Optimizing a nanobody against a YjbR protein, one candidate at a time

The target is a YjbR protein from Actinomycetes, and the sequence used may be one domain of it: MTLEEVVRYVESLPHVKRKGTEAQPAWYVHDRLVVRQQDSQTLVIRVPLSRRESLLEEYPDTFGVPPRMEAHHKVEAYLEQAEPQAVRTAIDLAWEMQCRTSGSP
The binder is a nanobody of 118 residues, and the starting design was: EVQLQESGGGLVQAGGSLRLSCAASGSTSNINIMGWYRQAPGKQREVVAVILRIGGTDYVDSVKGRFTISRDNAKNTVYLQMNSLKPEDTAVYYCNVRTFDGTVTEEWGKGTLVTVSS

Residues are numbered sequentially along each chain, so the nanobody numbers do not follow an antibody numbering scheme. The binding changes and structures described here are what a computational model predicts, not anything observed in an experiment.

The site on the target is built mostly from helices, which supply E5, R8, Y9, S12, Q85, R88, T89, D92, L93, W95 and E96. Loops add L13, P14, H15 and P105. It is a mixed surface: a greasy, partly aromatic area around L13, P14, L93 and W95, bordered by charged and polar groups.

In the starting design all three CDRs of the binder took part. In CDR1, N32 hydrogen-bonded to the target's Y9 and I33 packed against L13 and P14. In CDR2, V50, L52, I54 and D58 covered the stretch from P14 and H15 to D92, L93 and W95, helped by the framework residue V47, which rested on H15. In CDR3, F100 lay against the target's R8, Y9 and R88, V104 sat on S12, the side chain of R98 hydrogen-bonded to the backbone of S12, and the backbone of G102 hydrogen-bonded to R8. Each candidate below changed two binder residues and was compared with the best design up to that point, the parent.

The first candidate carried I54T+D58E, both in CDR2. Its predicted binding was weaker by a plain margin, so the starting design remained the parent. In the parent, I54 packed against the target's D92 and L93, while D58 hydrogen-bonded to H15 and H30 and lay against W95 and C99. The model did not settle on a reliable pose for the candidate, so the contacts of T54 and E58 are unknown. Glutamate keeps the negative charge of aspartate but is longer, and that extra length may have fitted poorly. The pair does not show which mutation did the harm.

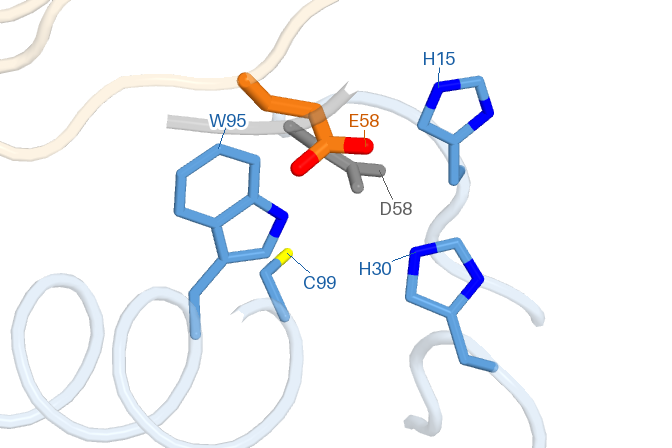
Close-up of D58E, with the old side chain in gray, the new one in orange and the target's H15, H30, W95 and C99 in blue. Throughout, dashed lines are the polar contacts of just the one model drawn; the text goes by what most predictions agree on, which may be fewer bonds.

Next came T57I+G102E, one mutation in CDR2 and one in CDR3. Predicted binding was far weaker, and the parent did not change. T57 had only grazed the target's W95 and C99, so there was little contact to lose there. G102 had used its backbone to hydrogen-bond to the target's R8. No dependable pose came out for the candidate. A glutamate might have been expected to suit a neighboring arginine, but replacing glycine also adds bulk and removes flexibility, which may have disturbed the loop. The effects of the two mutations cannot be separated.

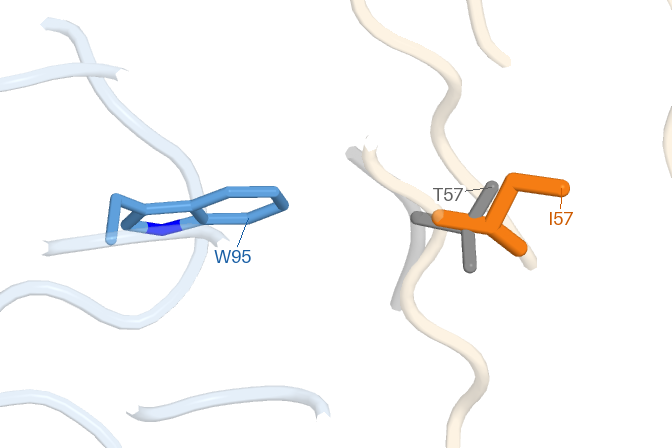
Close-up of T57I, with the target's W95 drawn.

The third candidate combined I33V in CDR1 with L52P in CDR2. The model expected this to hurt binding badly, and the starting design stayed in place as the parent. I33 had packed against the target's L13 and P14, and L52 against D92 and W95. What V33 and P52 would touch is not known, because the predicted complex was too uncertain to read. Valine is only a little smaller than isoleucine, whereas proline restricts the backbone, so L52P is the likelier source of trouble, though nothing here isolates it.

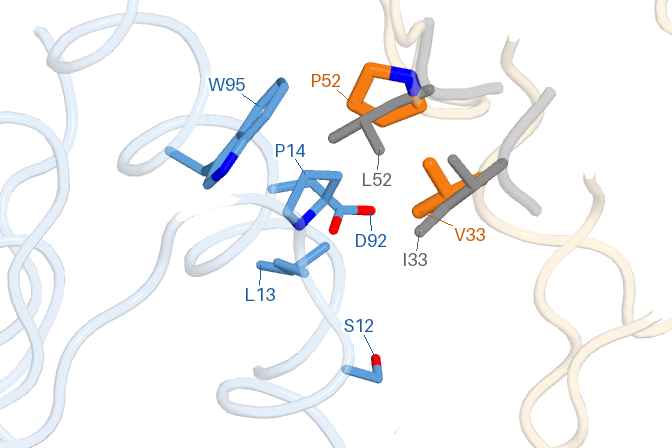
Close-up of L52P and I33V, with the target's S12, L13, P14, D92 and W95 drawn.

V50F+I54T followed, again within CDR2. This candidate was predicted to bind far more weakly, and it was set aside. In the parent, V50 was a small greasy contact against the target's P14 and W95, and I54 covered D92 and L93. The model offered no trustworthy placement of either new side chain. Phenylalanine is much larger than valine, and there may not have been room for it at position 50. I54T had now appeared in two losing pairs, each time beside another change, so its own effect remained open.

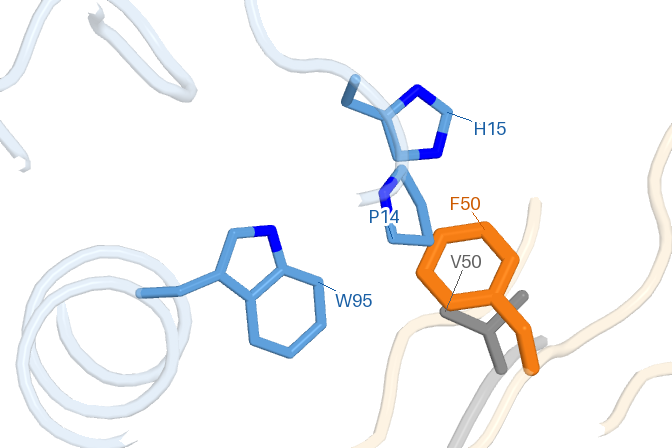
Close-up of V50F, with the target's P14, H15 and W95 drawn.

The fifth candidate was N32R+D58E, joining CDR1 and CDR2. Predicted binding fell by a large margin, and the parent was kept. N32 had hydrogen-bonded to the target's Y9, and D58 had hydrogen-bonded to H15 and H30 while resting on W95 and C99. No firm pose emerged, so the fate of those bonds cannot be read. At position 32 a compact, neutral side chain was exchanged for a long, positively charged one, close to a target surface that already carries R8 and R88; repulsion is a plausible cost. D58E had also been present in the weaker first candidate, but never alone.

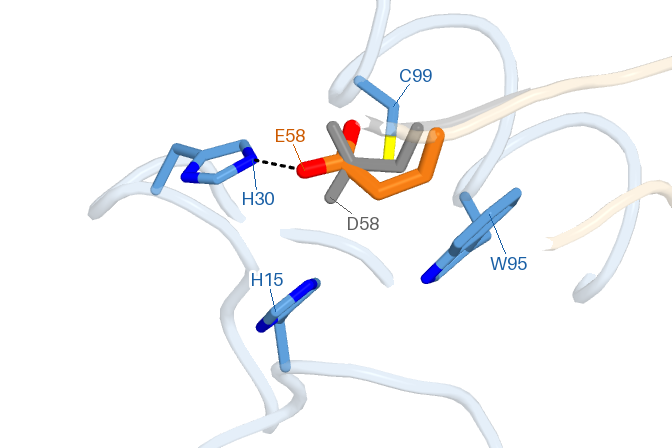
Close-up of D58E, with the target's H15, H30, W95 and C99 drawn.

G55Y+D58T kept the changes inside CDR2. The model predicted much weaker binding, leaving the starting design as the parent. G55 had done little more than brush the target's E96, while D58 held its hydrogen bonds to H15 and H30 and its packing on W95 and C99. The new arrangement could not be modelled with confidence. Threonine can still hydrogen-bond, but it is uncharged and small, and it may have replaced D58 poorly. The large tyrosine in place of a glycine could equally be to blame.

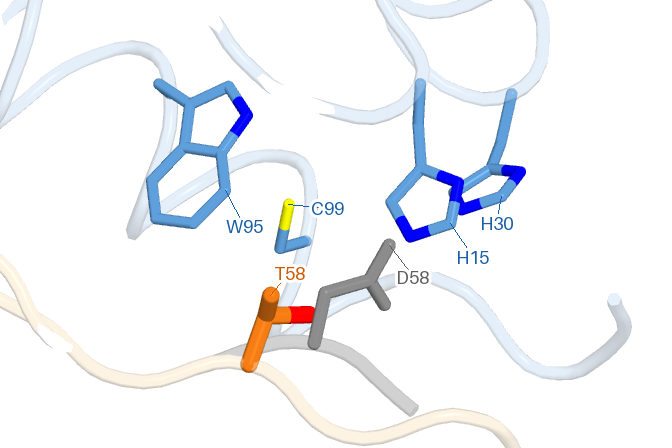
Close-up of D58T, with the target's H15, H30, W95 and C99 drawn.

Then D58Y in CDR2 was paired with R98K in CDR3. Predicted binding was far stronger, and this candidate became the new parent, with both mutations carried forward. D58 had bonded to the target's H15 and H30 and packed on W95 and C99. In the modelled complex, Y58 packed against P14, H15 and W95 and still hydrogen-bonded to H15. A large aromatic ring with a hydroxyl group suits this partly aromatic, partly polar corner, which probably explains some of the gain. R98 had hydrogen-bonded to the backbone of S12, whereas K98 only skimmed that residue, so the contacts give no clear reason to credit R98K.

Other binder contacts shifted too. N32 gained a hydrogen bond to the target's Q85, and I33 moved from P14 onto Y9 and S12. V50 lost its contact with W95 but kept P14.

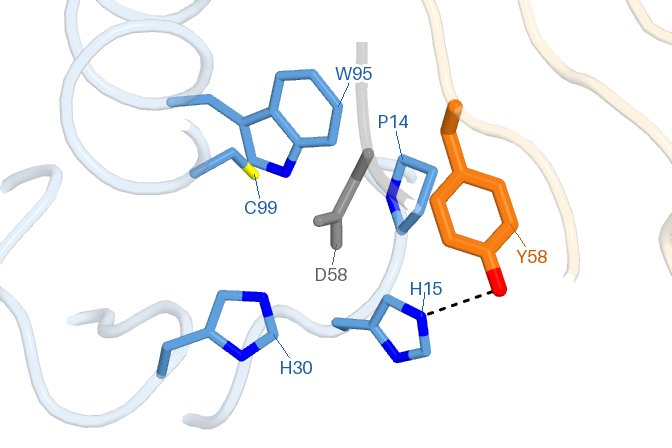
Close-up of D58Y, with the target's P14, H15, H30, W95 and C99 drawn.

Built on that new parent, the next candidate was I33T+I54P, in CDR1 and CDR2. It was predicted to bind far more weakly, so the parent with Y58 and K98 stood. There, I33 packed against the target's Y9 and S12, and I54 against D92 and L93. The model gave no convincing pose for the double mutant. Threonine offers less greasy surface than isoleucine, and proline stiffens the chain; either could have been costly, and the pair does not say which was.

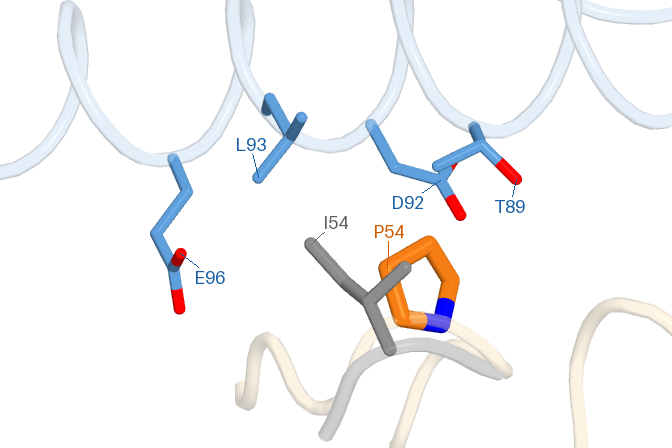
Close-up of I54P, with the variant laid onto the earlier design's pose and the target's T89, D92, L93 and E96 drawn.

V50M+V104W changed one residue in CDR2 and one in CDR3. The expected effect was a large loss of binding, and the parent held. V50 had been packing on the target's P14, and V104 on R8. Neither replacement could be placed with confidence. Both are bigger than valine, tryptophan by a great deal, and crowding is a reasonable suspicion at one site or both.

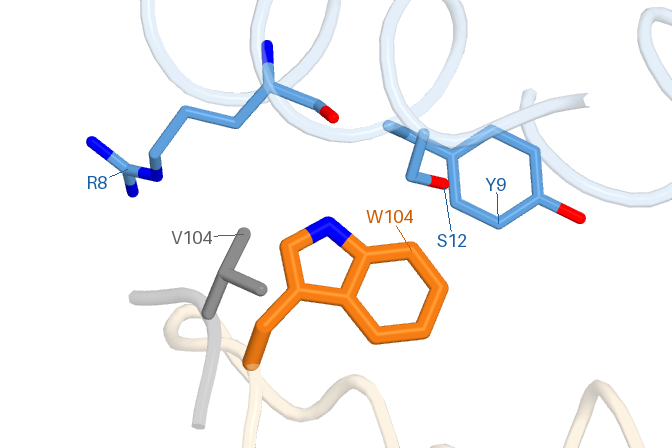
Close-up of V104W, with the target's R8, Y9 and S12 drawn.

I54V+Y58W was a gentler pair, both in CDR2. Predicted binding was about the same as the parent's, so the parent was retained. V54 still packed on the target's D92 and L93 and also reached T89. W58 rested on P14, H15 and W95 just as Y58 had, but without the hydrogen bond to H15. Tryptophan is also a large aromatic, which probably let it preserve the packing; any cost of the missing bond was either small or offset elsewhere.

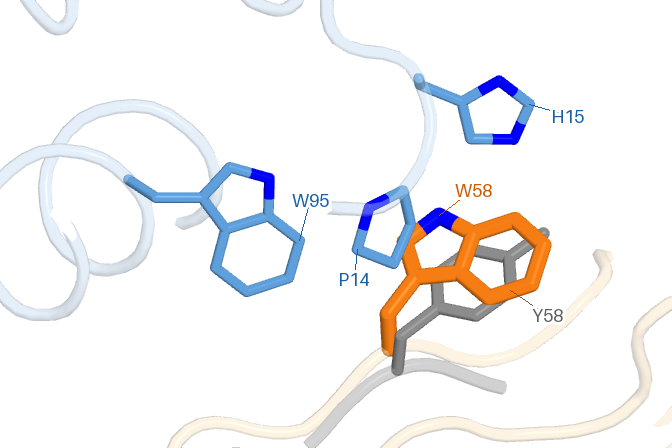
Close-up of Y58W, with the target's P14, H15 and W95 drawn.

The next candidate, N32D+R53Y, touched CDR1 and CDR2. It was predicted to be far weaker, and the parent stayed. This time the modelled contacts could be read. N32 had packed on the target's Y9 and hydrogen-bonded to Q85; D32 kept Y9 and formed a salt bridge with R88, but gave up the bond to Q85. R53 had packed on Q85, whereas Y53 merely grazed D92. Both mutations therefore cost contact with Q85, which may be part of the problem. Still, a new salt bridge beside so large a predicted loss is a result the contacts do not fully explain.

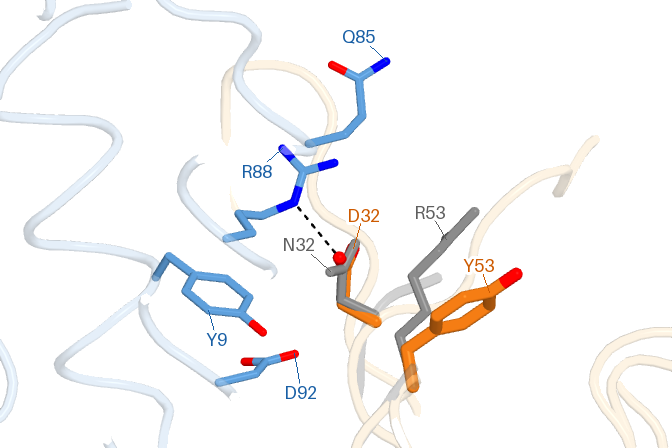
Close-up of N32D and R53Y, with the target's Y9, Q85, R88 and D92 drawn.

V50T+R53H stayed within CDR2. Here too the predicted binding was much weaker, and the parent was unchanged. V50 had packed on the target's P14 and R53 on Q85, but no pose was reliable enough to show what T50 and H53 did instead. Threonine is close to valine in size but more polar, so it may suit a contact with proline less well. Histidine is shorter than arginine and may not have covered Q85, and the two effects remain tangled.

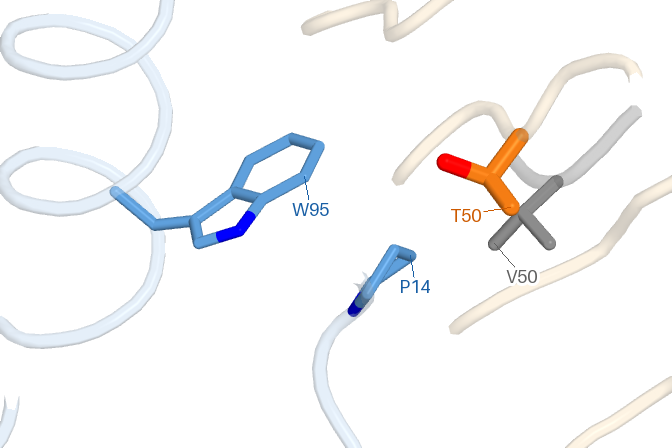
Close-up of V50T, with the target's P14 and W95 drawn.

R53H returned in the following candidate, now with G102I in CDR3. The model expected a severe loss of binding, and the parent was kept. R53 had packed on the target's Q85; H53 held no lasting contact with the target at all. G102 had lightly touched E5 and R8, and I102 touched only E5, again lightly. The binder's I33 also lost its packing on S12. The shorter histidine probably could not replace arginine's reach, although G102I may have contributed as well.

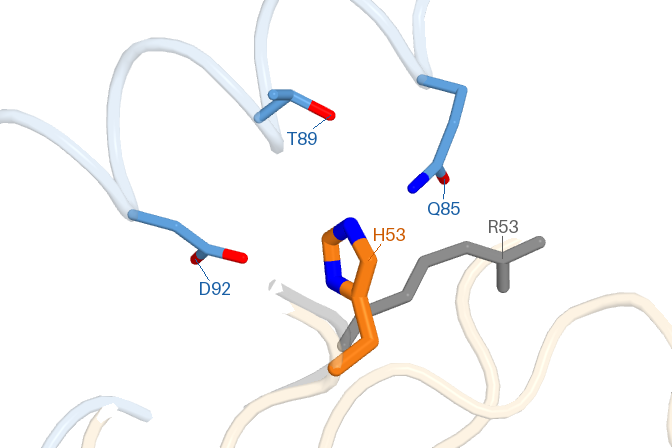
Close-up of R53H, with the target's Q85, T89 and D92 drawn.

R53P+K98F paired CDR2 with CDR3. Predicted binding dropped steeply, and the candidate was not adopted. In the parent, R53 lay against the target's Q85, while K98 had only a slight contact with S12. The model could not say with any certainty where P53 and F98 would sit. Proline is short and rigid where arginine is long and flexible, so losing the cover over Q85 is a fair guess. What F98 added to the damage is unknown.

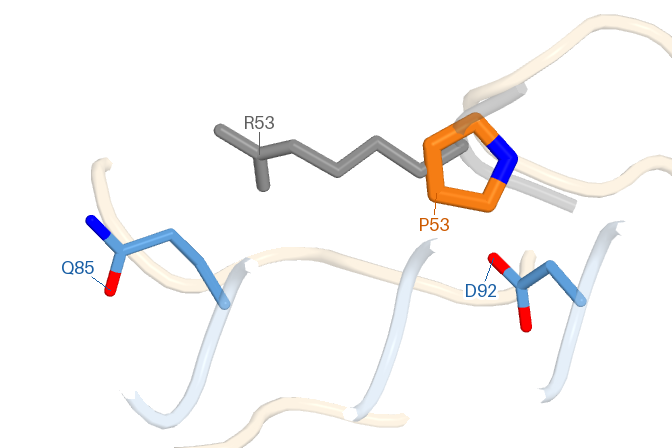
Close-up of R53P, with the target's Q85 and D92 drawn.

L52Y+R53F altered two neighbors in CDR2. The pair was predicted to hurt binding greatly, and the parent remained. L52 had packed against the target's L13, D92 and W95, and R53 against Q85. No pose was secure enough to compare. Two bulky aromatics arriving side by side may have been more than this part of the interface could accommodate.

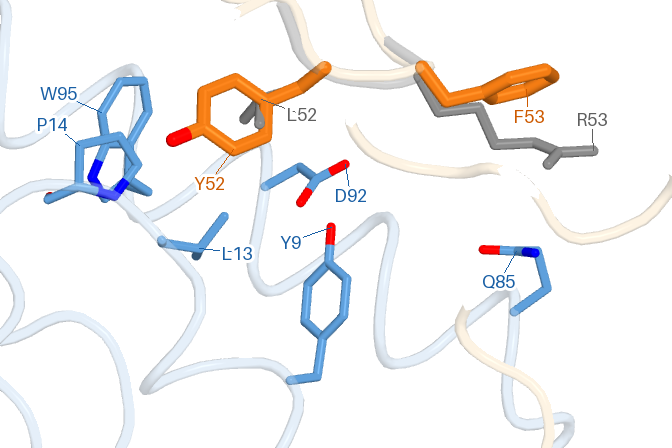
Close-up of L52Y and R53F, with the variant laid onto the earlier design's pose and the target's Y9, L13, P14, Q85, D92 and W95 drawn.

With L52M+I54E, CDR2 was changed once more. Predicted binding was far weaker, and the parent carried on. L52 had covered the target's L13, D92 and W95, and I54 had packed on D92 and L93. The replacements' contacts could not be determined. Glutamate brings a negative charge close to the target's own D92, with E96 nearby, so repulsion is the simplest inference. Methionine is greasy like leucine, but whether it was harmless here cannot be told.

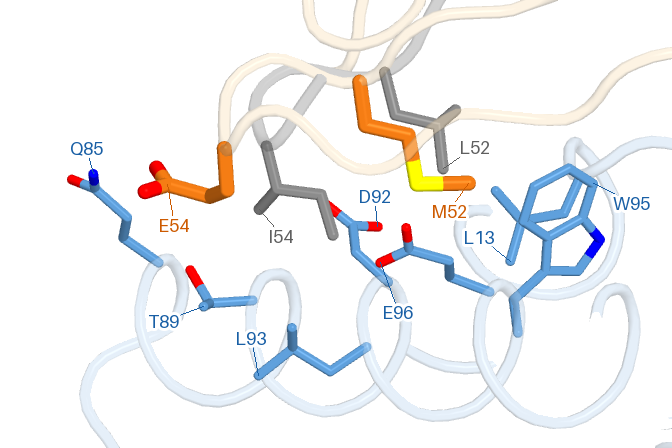
Close-up of L52M and I54E, with the target's L13, Q85, T89, D92, L93, W95 and E96 drawn.

N32L+F100L placed leucines in CDR1 and CDR3. The candidate was expected to bind far less well, and the parent was kept. N32 had packed on the target's Y9 and hydrogen-bonded to Q85, and F100 had packed on Y9 and R88. The modelled complex was not dependable. Leucine's side chain cannot hydrogen-bond as asparagine's does, nor does it have phenylalanine's aromatic ring, so each mutation removed something that the parent appeared to use.

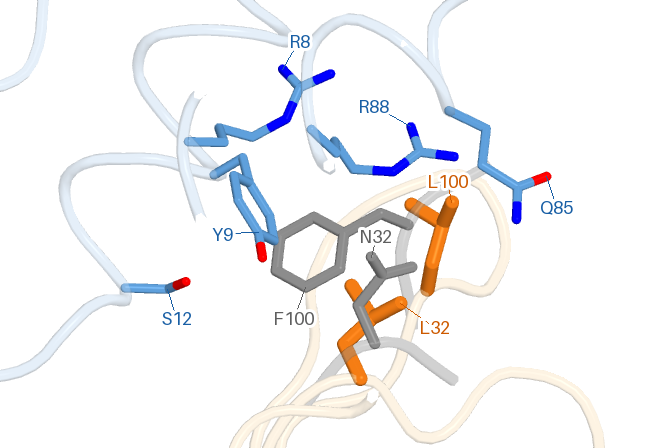
Close-up of F100L and N32L, with the target's R8, Y9, S12, Q85 and R88 drawn.

L52F+F100W enlarged one side chain in CDR2 and one in CDR3. Predicted binding was again much weaker, and the parent was not replaced. L52 had been in contact with the target's L13, D92 and W95, and F100 with Y9 and R88. Nothing firm can be said about the new contacts, as the pose was unreliable. Both mutations kept greasy character but added size, which hints at limited space, without showing at which position.

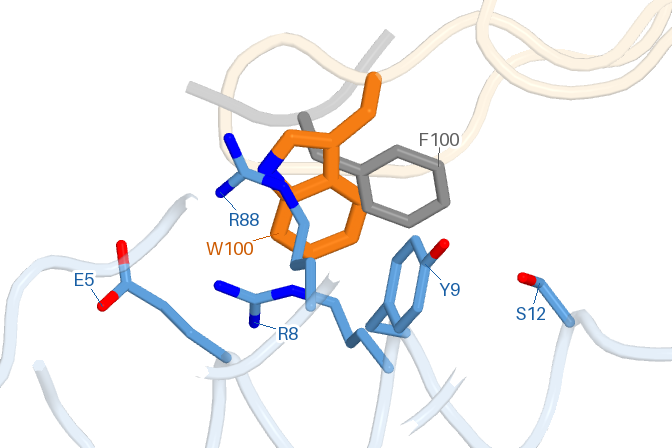
Close-up of F100W, with the target's E5, R8, Y9, S12 and R88 drawn.

I54T came back in the next candidate, this time with V104L in CDR3. Predicted binding was plainly stronger, and the candidate became the new parent, with both mutations carried forward. I54 had packed on the target's D92 and L93. T54 kept those contacts, added T89, and hydrogen-bonded to D92 and E96. Threonine is compact and has a hydroxyl group, which suits a spot where greasy and acidic residues meet. Nearby, the backbone of G56 gained a hydrogen bond to E96. In CDR3, V104 had packed on R8, while L104 scarcely met it, so the visible gains lie around position 54, although the pair does not isolate I54T. Its two earlier failures came with other partners and before Y58 was in place.

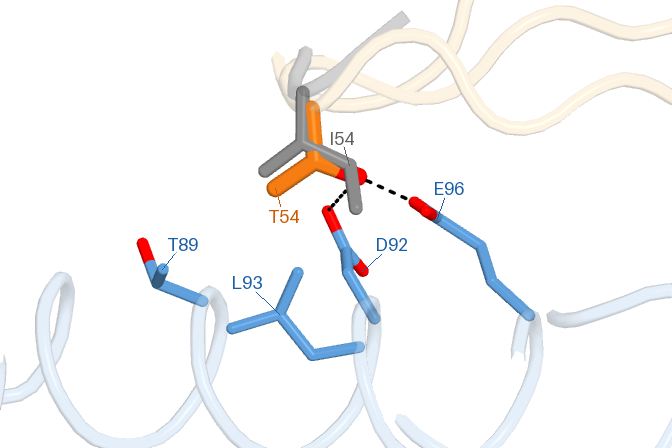
Close-up of I54T, with the target's T89, D92, L93 and E96 drawn.

That last candidate was the best of the run. It differs from the starting design by I54T, D58Y, R98K and V104L, and its predicted binding is far stronger than the start's: EVQLQESGGGLVQAGGSLRLSCAASGSTSNINIMGWYRQAPGKQREVVAVILRTGGTYYVDSVKGRFTISRDNAKNTVYLQMNSLKPEDTAVYYCNVKTFDGTLTEEWGKGTLVTVSS

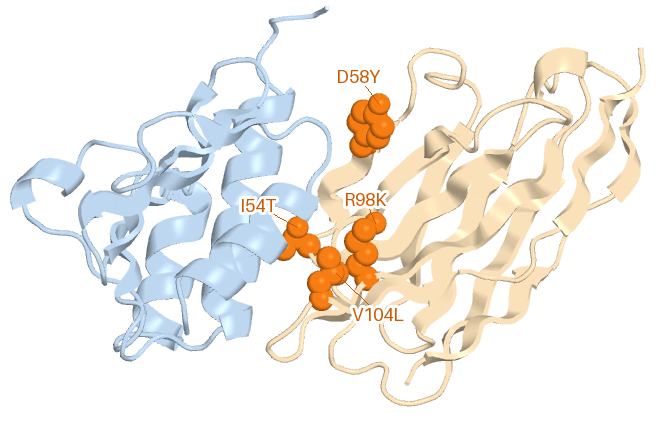
The whole final complex, with the target in pale blue, the binder in pale orange and the side chains that differ from the start shown as orange spheres.

For this target, the predictions favor a binder whose CDR2 does most of the work. Position 58 should carry a large aromatic: tyrosine came with the biggest gain, tryptophan held its ground in a pair, and pairs with glutamate or threonine there lost. Position 54 favors a small side chain that can both pack and hydrogen-bond beside D92 and E96. Threonine did this in the best design, and valine was tolerated alongside Y58W, while the pairs containing proline or glutamate fared badly.

Around these, the predictions favor keeping what was there. L52 covers L13, D92 and W95, and every pair that replaced it, with proline, tyrosine, methionine or phenylalanine, lost heavily. V50 sits on P14, and pairs with phenylalanine, methionine or threonine there did no better. A long arginine at 53 lies over Q85, and pairs with tyrosine, histidine, proline or phenylalanine in its place all failed. In CDR1, N32 serves Y9 and Q85 with a small, neutral, polar side chain, and I33 adds greasy contact with Y9 and S12. In CDR3, F100 supplies an aromatic ring against Y9 and R88; neither leucine nor tryptophan appeared in a successful pair.

What to avoid, on these predictions, is extra bulk at 50 and 52, proline at 52, 53 or 54, added negative charge near D92 and E96, and side chains in place of the glycines at 55 and 102. Because mutations always came in pairs, each of these warnings is a lean rather than a proof. The same caution applies to R98K and V104L, which traveled with the gains but make little contact themselves.